The target is the Anaphase-promoting complex subunit 2 C-terminal domain-containing protein from Protostomia, possibly just one domain of it: MFASQVFWSYILGMLTNLGGLSLDRIHSMLRMFALGGVSEAGECTRQQLRHFLEGKLREGQLICEDDLYKLP

The starting binder is a nanobody (VHH): EVQLVESGGGQVETGGSLRLSCQASGSTSSMGLYAWFRQRPGKEREFVATIYVKKGTLTYGSSVKGRFTISRDNAKSTVYLQMNSLKPEDTAVYYCYAFSSEEDSWGQGTQVTVSS

Structure prediction before any mutation:
């Protein structure tokens, strides 16, 4: 719950600044931030991240092209 | 491939300041962000600060916010960490990190020791 709101803010920052990223690159960066002391919550698994991103796709907050997640 | 070389580490008293530098070389034009991490004795490597290349957006770990400042000299491909109000618990090896959509790279680290 609180972890997903933090993850969304990091994902927004990534996509705003880096452009499209694959699931694996987003997951890799989120794991890095978990190592960096910003994670007061448990780790986000790849499957949890995929479900989270699917929700954002359905809500129209993301698009996915050629396996790259992007901001609309 | 990007190579990262840190410098500016050393010994300093509690309350003091240090400025770390990270010189990036190689294919730096493809990097999307740079960051500092640190590894304190007996601890896992932890995030300190990030700077995004395109927009200059900054983020900080909670333990250093307000005391440390990350910055970048666009012309020199150099990333800095200004560390103020240093405490003994800031003693660590500090690593520079670079990230892009394709790859990531780490520097070799520079030691910072804060004496009481």
């Amino acid at each position: 719950m609180f972890a997903s709101q933090v993850f969304w803010s990091y994902i927004l920052g990534m996509l705003t600044n880096l452009g499209g990223l694959s699931l694996d690159r987003i997951h890799s960066m989120l794991r890095m931030f978990a190592l960096g002391g910003v994670s007061e919550a448990g780790e986000c698994t790849r499957q949890q991240l995929r479900h989270f991103l699917e929700g954002k796709l359905r809500e129209g907050q993301l698009i996915c092209e050629d396996d790259l997640y992007k901001l609309p | 491939e990007v190579q990262l070389v840190e410098s500016g580490g050393g010994q300093v008293e509690t309350g003091g300041s240090l400025r770390l530098s990270c010189q990036a070389s190689g294919s730096t034009s493809s990097m999307g962000l740079y960051a500092w991490f640190r590894q304190r004795p007996g601890k896992e490597r932890e995030f300190v600060a990030t700077i995004y290349v395109k927009k200059g957006t900054l983020t900080y770990g909670s333990s250093v916010k307000g005391r440390f400042t990350i910055s970048r000299d666009n012309a020199k491909s150099t990333v800095y960490l200004q560390m103020n109000s240093l405490k003994p618990e800031d003693t660590a090896v500090y690593y520079c990190y670079a990230f892009s959509s394709e790859e990531d790279s780490w520097g070799q680290g520079t030691q910072v020791t804060v004496s009481s």

The site is largely helical, with a hydrophobic patch (target Met14, Leu18, Met29, Met32 and Phe33) and the polar residues Thr16, Asn17 and Arg25. The nanobody meets it with all three CDR loops and some framework. Numbering runs sequentially along each chain, with no antibody scheme. Every structure and binding effect here is computed, not measured. Each mutant is made from and compared with the best design so far, called the parent sequence.

## Gly32 and Tyr52

Binder Gly32 in CDR1 grazes target Leu18, while Tyr52 in CDR2 rests against target Gly13, Met14, Asn17 and Leu18. What happens when both become aliphatic in p.Gly32Leu/p.Tyr52Ile?

The mutant is predicted to bind worse. No reliable pose emerges, so contacts cannot tell us which change is responsible.

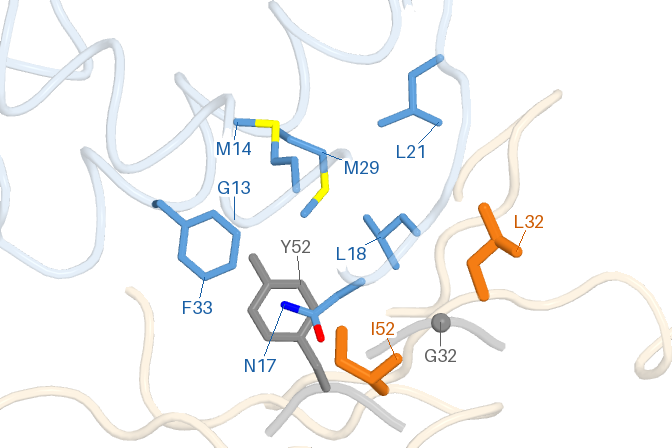
The p.Gly32Leu/p.Tyr52Ile changes, old side chains in gray and new in orange, with target residues including Asn17 and Leu18 in blue. In every panel, a dashed line is a polar contact in that particular model; some don't hold up in repeat predictions, and the text doesn't count them.

## Tyr52 and Phe99

Binder Phe99 in CDR3 lies against target Leu18, Arg25 and Met29, sharing Leu18 with binder Tyr52. How does replacing both rings, p.Tyr52Leu/p.Phe99Gln, turn out?

Predicted binding is worse, and the nanobody cannot be placed with confidence. Lost aromatic packing at either position is a plausible cause.

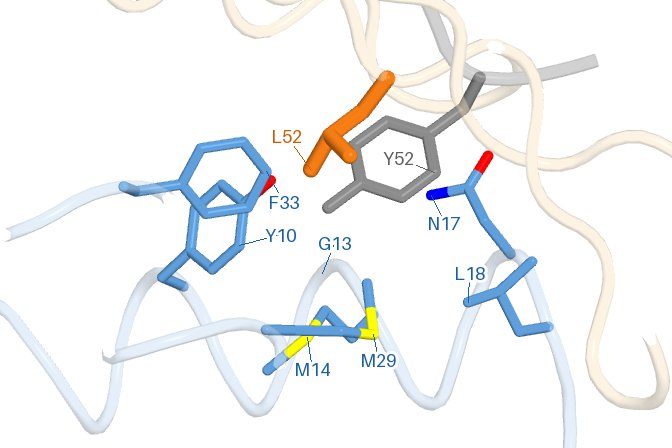
The p.Tyr52Leu change near target Gly13, Met14, Asn17 and Leu18.

## Lysine at 52

Can a long, charged side chain, p.Tyr52Lys, take over tyrosine's contacts with target Gly13, Met14, Asn17 and Leu18?

This mutant is predicted to bind worse, again without a dependable pose. The single change suggests that this surface prefers a broad ring to a flexible chain carrying a charge.

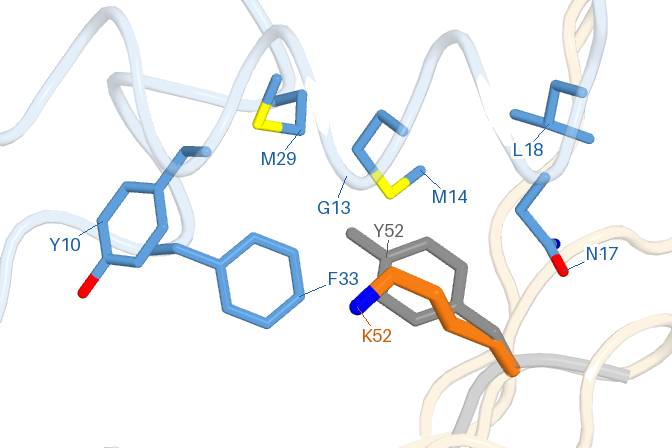
The p.Tyr52Lys change beside target Gly13, Met14, Asn17 and Leu18.

## Lys54 and Asp104

Binder Lys54 in CDR2 only brushes target Thr16 and Asn17, as Asp104 in CDR3 does target Arg25. What follows from removing both charges with p.Lys54Thr/p.Asp104Gly?

The result is predicted to bind worse, and its pose is uncertain. Such light contacts explain little, although the aspartate may attract the arginine from a distance.

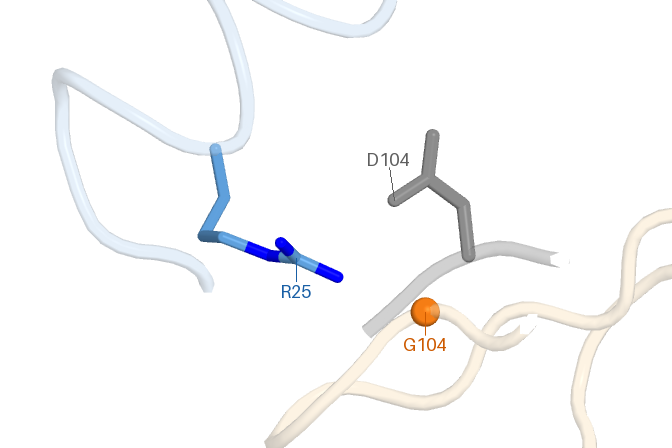
The p.Asp104Gly change with target Arg25.

## Tyr52 and Ser100

Binder Ser100 in CDR3 makes a backbone hydrogen bond to target Arg25, and binder Tyr52 covers the target helix around Met14 and Asn17. What does p.Tyr52Arg/p.Ser100Tyr do?

It is predicted to bind far worse, with no trustworthy pose. A positive charge at 52 may again be unsuitable, though the added bulk at 100 could contribute.

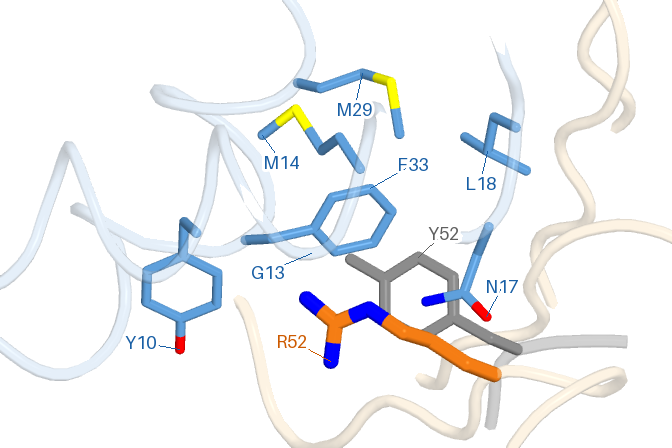
The p.Tyr52Arg change near target Gly13, Met14, Asn17 and Leu18.

## Serine at 50

Binder Thr50 in CDR2 just reaches target Phe33. Does trimming its methyl group with p.Thr50Ser matter?

Predicted binding is about the same, and the parent sequence stays. Serine keeps the same faint contact, so the methyl probably contributes little.

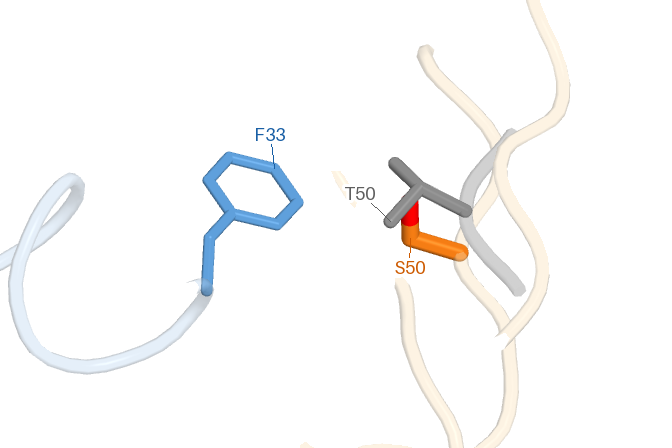
The p.Thr50Ser change with target Phe33.

## Phe99 and Ser100

Binder Phe99 contacts target Leu18, Arg25 and Met29, and the backbone of neighbouring Ser100 bonds to that arginine. How do the smaller residues of p.Phe99Ile/p.Ser100Ala fare?

The mutant is predicted to bind worse and yields no reliable pose. Alanine could still make a backbone bond, so the missing ring is the likelier cause.

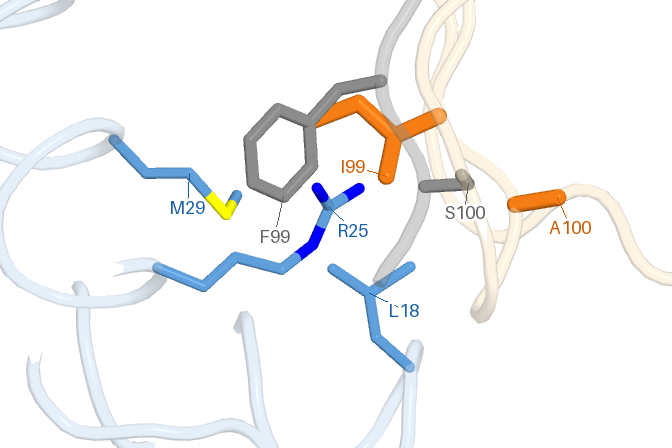
The p.Phe99Ile/p.Ser100Ala changes with target Leu18, Arg25 and Met29.

## Tyrosine at 99

What if the binder ring lying against target Leu18, Arg25 and Met29 gains a hydroxyl, through p.Phe99Tyr?

This mutant is predicted to bind better and becomes the parent sequence. Tyr99 keeps those contacts and adds target Leu21. The pose shifts: binder Phe37 and Tyr97 reach target Phe33, and binder Glu102 replaces Ser100 in making a backbone bond to target Arg25. Binder Leu33 and Lys55 lose their packing against target Met29 and Asn17, respectively. The gain may reflect this resettling as much as tyrosine's longer reach.

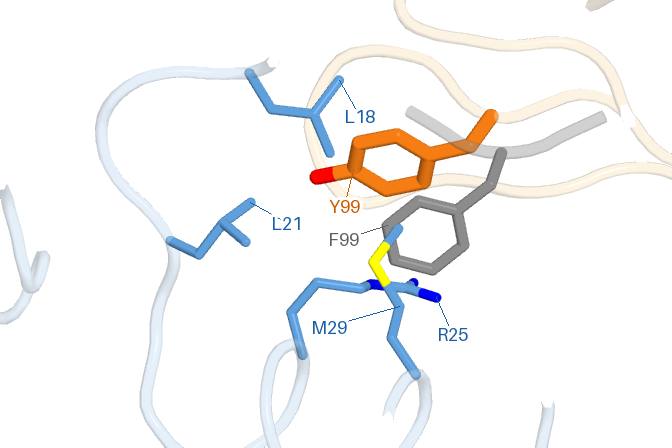
The p.Phe99Tyr change among target Leu18, Leu21, Arg25 and Met29.

## Lys55 and Tyr99

Binder Lys55 in CDR2 now hydrogen-bonds to the backbone of target Thr16, while binder Tyr99 touches target Leu18, Leu21, Arg25 and Met29. What would you expect from p.Lys55Thr/p.Tyr99Glu?

It is predicted to bind far worse. Thr55 hydrogen-bonds to target Asn17 and Glu99 forms a salt bridge with target Arg25, but binder Asp104 loses its own bridge there. Placing a carboxylate against target Leu18 and Met29 probably costs more than the new bonds return.

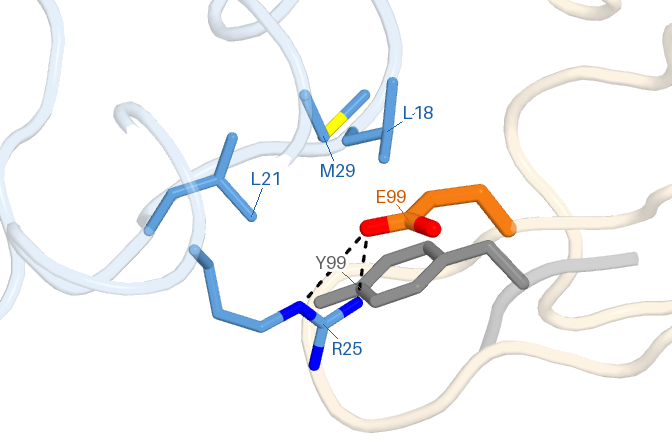
The p.Tyr99Glu change among target Leu18, Leu21, Arg25 and Met29.

## Thr50 and Lys55

Binder Thr50 skims target Phe33, and binder Lys55 bonds to the backbone of target Thr16. Where does p.Thr50Met/p.Lys55Thr lead?

The mutant is predicted to bind better, and both changes enter the parent sequence. Met50 and binder Leu33 now press against target Phe33. Thr55 bonds to target Asn17 through backbone and side chain, while binder Thr57 loses its bond there, and binder Lys54 takes over the bond to target Thr16. Fuller hydrophobic packing and the rearranged bonds may both help.

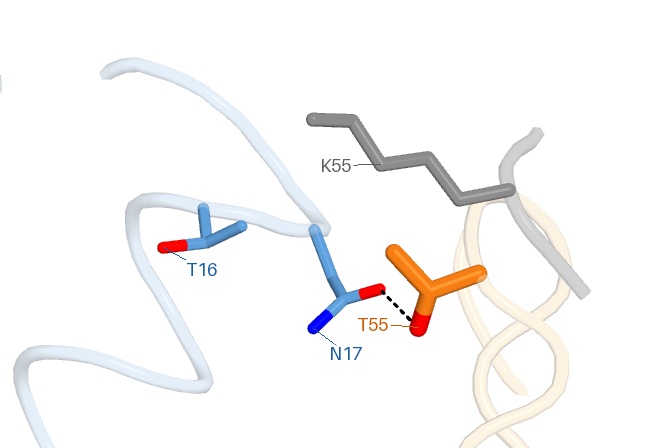
The p.Lys55Thr change with target Thr16 and Asn17.

## Isoleucine at 102

Binder Glu102 in CDR3 holds target Arg25 through a backbone hydrogen bond and a salt bridge. What is the effect of p.Glu102Ile?

The mutant is predicted to bind about as well, and the change is not kept. Ile102 makes no lasting target contact, so the glutamate seems dispensable, perhaps because binder Asp104 also pairs with that arginine.

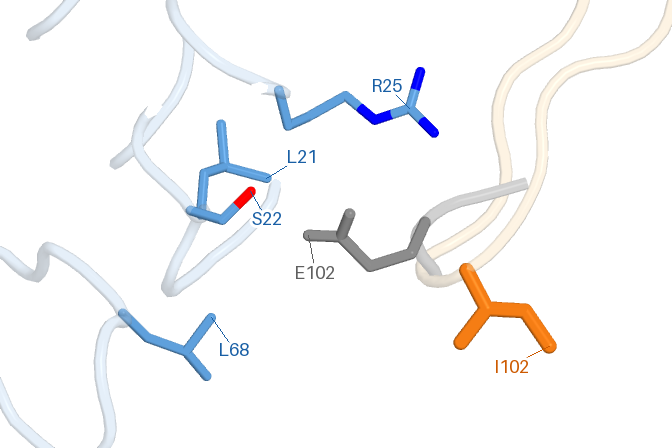
The p.Glu102Ile change with target Leu21, Ser22, Arg25 and Leu68.

## Phenylalanine at 35

Binder Ala35 in CDR1 sits against target Phe33. How does the interface respond to a much larger side chain, p.Ala35Phe?

Predicted binding is worse. Phe35 touches target Met29 and Phe33, but the pose moves, and binder Leu33 and Phe37 both lose the target ring. Despite some new contacts elsewhere, the bulk appears to disrupt an already fitted cluster.

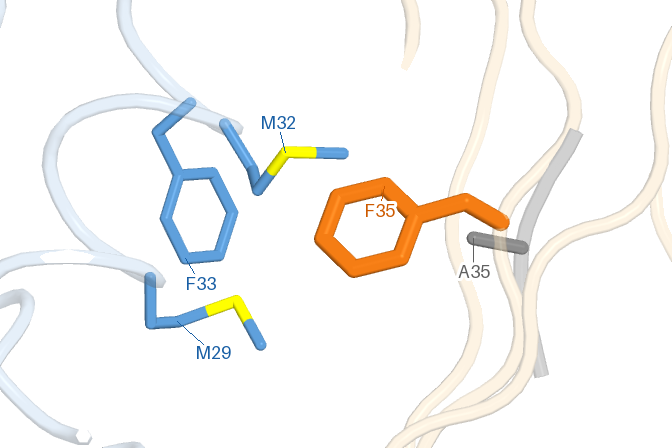
The p.Ala35Phe change with target Met29, Met32 and Phe33.

## Leu33 and Asp104

Binder Leu33 in CDR1 contacts target Leu18 and Phe33, and binder Asp104 forms a salt bridge with target Arg25. What comes of p.Leu33Ile/p.Asp104Tyr?

This pair is predicted to bind far worse. Ile33 touches target Leu18 and Met29, Tyr104 finds no stable partner, and binder Tyr99 slips off target Leu21. The lost salt bridge is a likely cause, though this mutant does not isolate it.

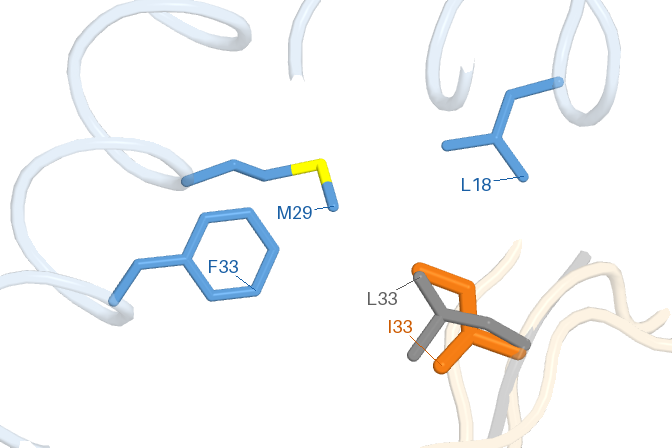
The p.Leu33Ile change with target Leu18, Met29 and Phe33.

## Serine at 57

Binder Thr57 in CDR2 has no persistent target contact in the parent sequence. Does p.Thr57Ser make a difference?

Predicted binding is essentially unchanged, so threonine stays. Serine also makes no steady contact, which probably explains the indifference.

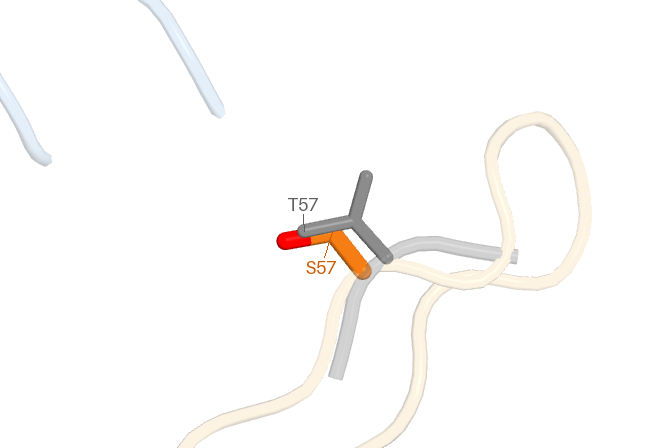
The p.Thr57Ser change, with no target residue near enough to draw.

## Tyr52 and Tyr99

Binder Tyr52 now lies against target Gly13, Asn17 and Leu18, and binder Tyr99 against target Leu18, Leu21, Arg25 and Met29. How do purely hydrophobic replacements, p.Tyr52Phe/p.Tyr99Leu, compare?

The mutant is predicted to bind far worse. Phe52 trades target Leu18 for Met14, Leu99 misses target Leu21 and Arg25, and the salt bridge from binder Asp104 disappears. Leucine may be too short to support the arginine, but the missing hydroxyl at 52 could also matter.

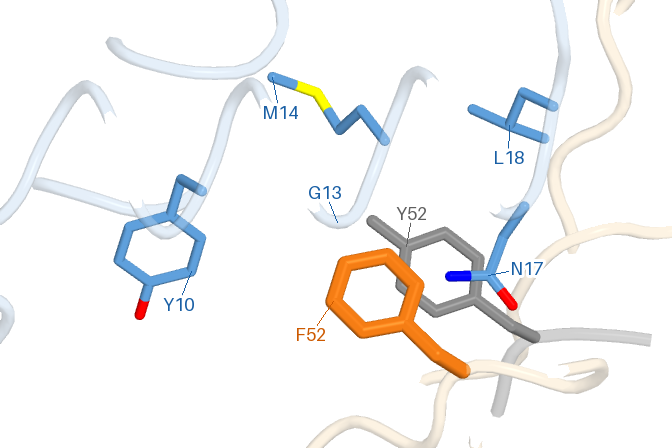
The p.Tyr52Phe change near target Gly13, Met14, Asn17 and Leu18.

## Aspartate at 99

Binder Tyr99 touches the positively charged target Arg25 as well as Leu18, Leu21 and Met29. What does an acid do here on its own, in p.Tyr99Asp?

The mutant is predicted to bind far worse. Asp99 forms a salt bridge with target Arg25 and keeps Met29, but loses both leucines. Charge pairing apparently cannot replace the ring's broad packing.

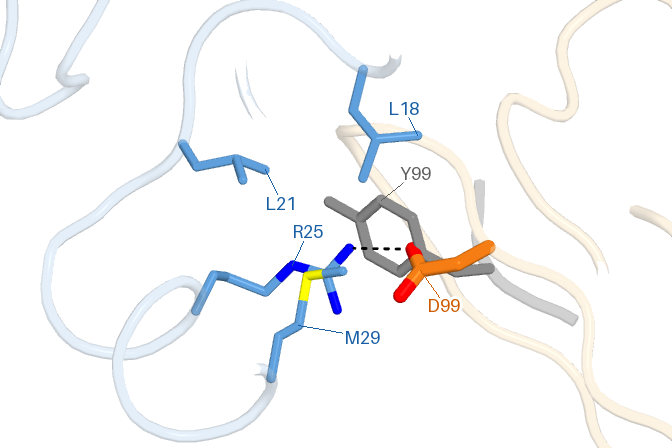
The p.Tyr99Asp change among target Leu18, Leu21, Arg25 and Met29.

## Leu33 and Glu102

Binder Leu33 rests on target Leu18 and Phe33, while binder Glu102 has its backbone bond and salt bridge to target Arg25. How does p.Leu33Ile/p.Glu102Gly fare?

It is predicted to bind better and becomes the parent sequence. Ile33 spans target Leu18, Met29 and Phe33, and Gly102 retains the backbone bond. Binder Met31 gains target Leu18 and binder Tyr52 bonds to the backbone of target Met14, although binder Tyr99 loses target Leu21. Isoleucine's shape, glycine's flexibility or both may be responsible. Since Ile33 is tolerated here, p.Asp104Tyr looks more like the harmful half of the earlier pair.

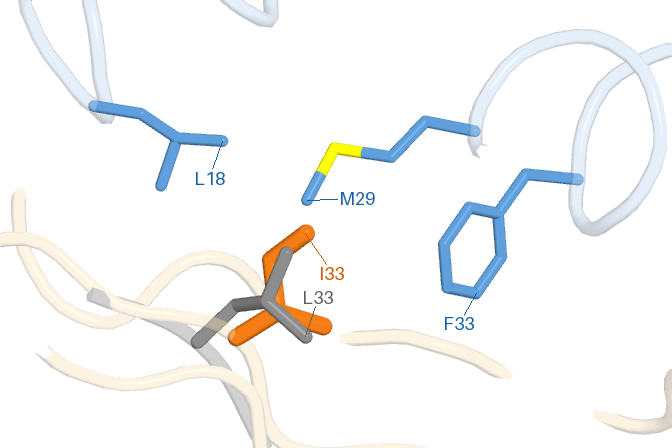
The p.Leu33Ile change beside target Leu18, Met29 and Phe33.

## What the target wants

The best design carries p.Leu33Ile/p.Thr50Met/p.Lys55Thr/p.Phe99Tyr/p.Glu102Gly. It has a confidently modelled interface and is predicted to bind far better than the start.

Its sequence is: EVQLVESGGGQVETGGSLRLSCQASGSTSSMGIYAWFRQRPGKEREFVAMIYVKTGTLTYGSSVKGRFTISRDNAKSTVYLQMNSLKPEDTAVYYCYAYSSGEDSWGQGTQVTVSS

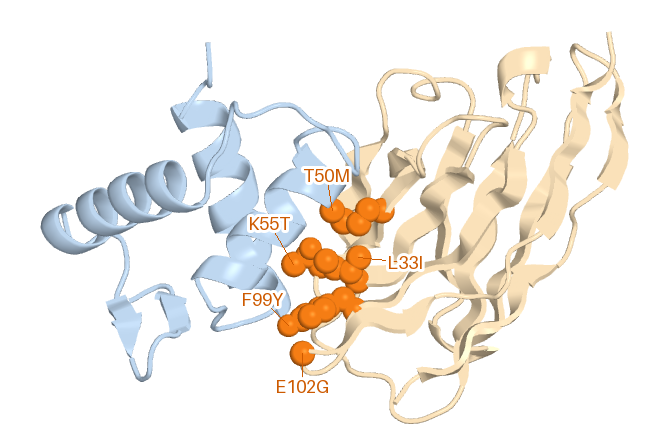
The whole final complex, with the target in pale blue, the binder in pale orange and side chains that differ from the start as orange spheres.

The predictions favor tyrosines at binder positions 52 and 99, one covering the target helix from Gly13 to Leu18 and the other lying across target Leu18, Arg25 and Met29. They also favor a hydrophobic enclosure for target Phe33, built from binder Ile33, a small Ala35, Met50, Tyr97 and framework Phe37 and Phe47. Binder Phe37, Tyr97 and Trp106 cover target Met32.

Among polar contacts, the favored design hydrogen-bonds binder Lys54 and Thr55 to target Thr16 and Asn17. It offers target Arg25 an acid at binder position 104 and a backbone bond from 102, where no charge seems necessary. The predictions argue against trading either tyrosine for a charged residue or putting a bulky ring at 35. Less certainly, because those changes came in pairs, they also disfavor aliphatic replacements for the tyrosines and removal of the acid at 104.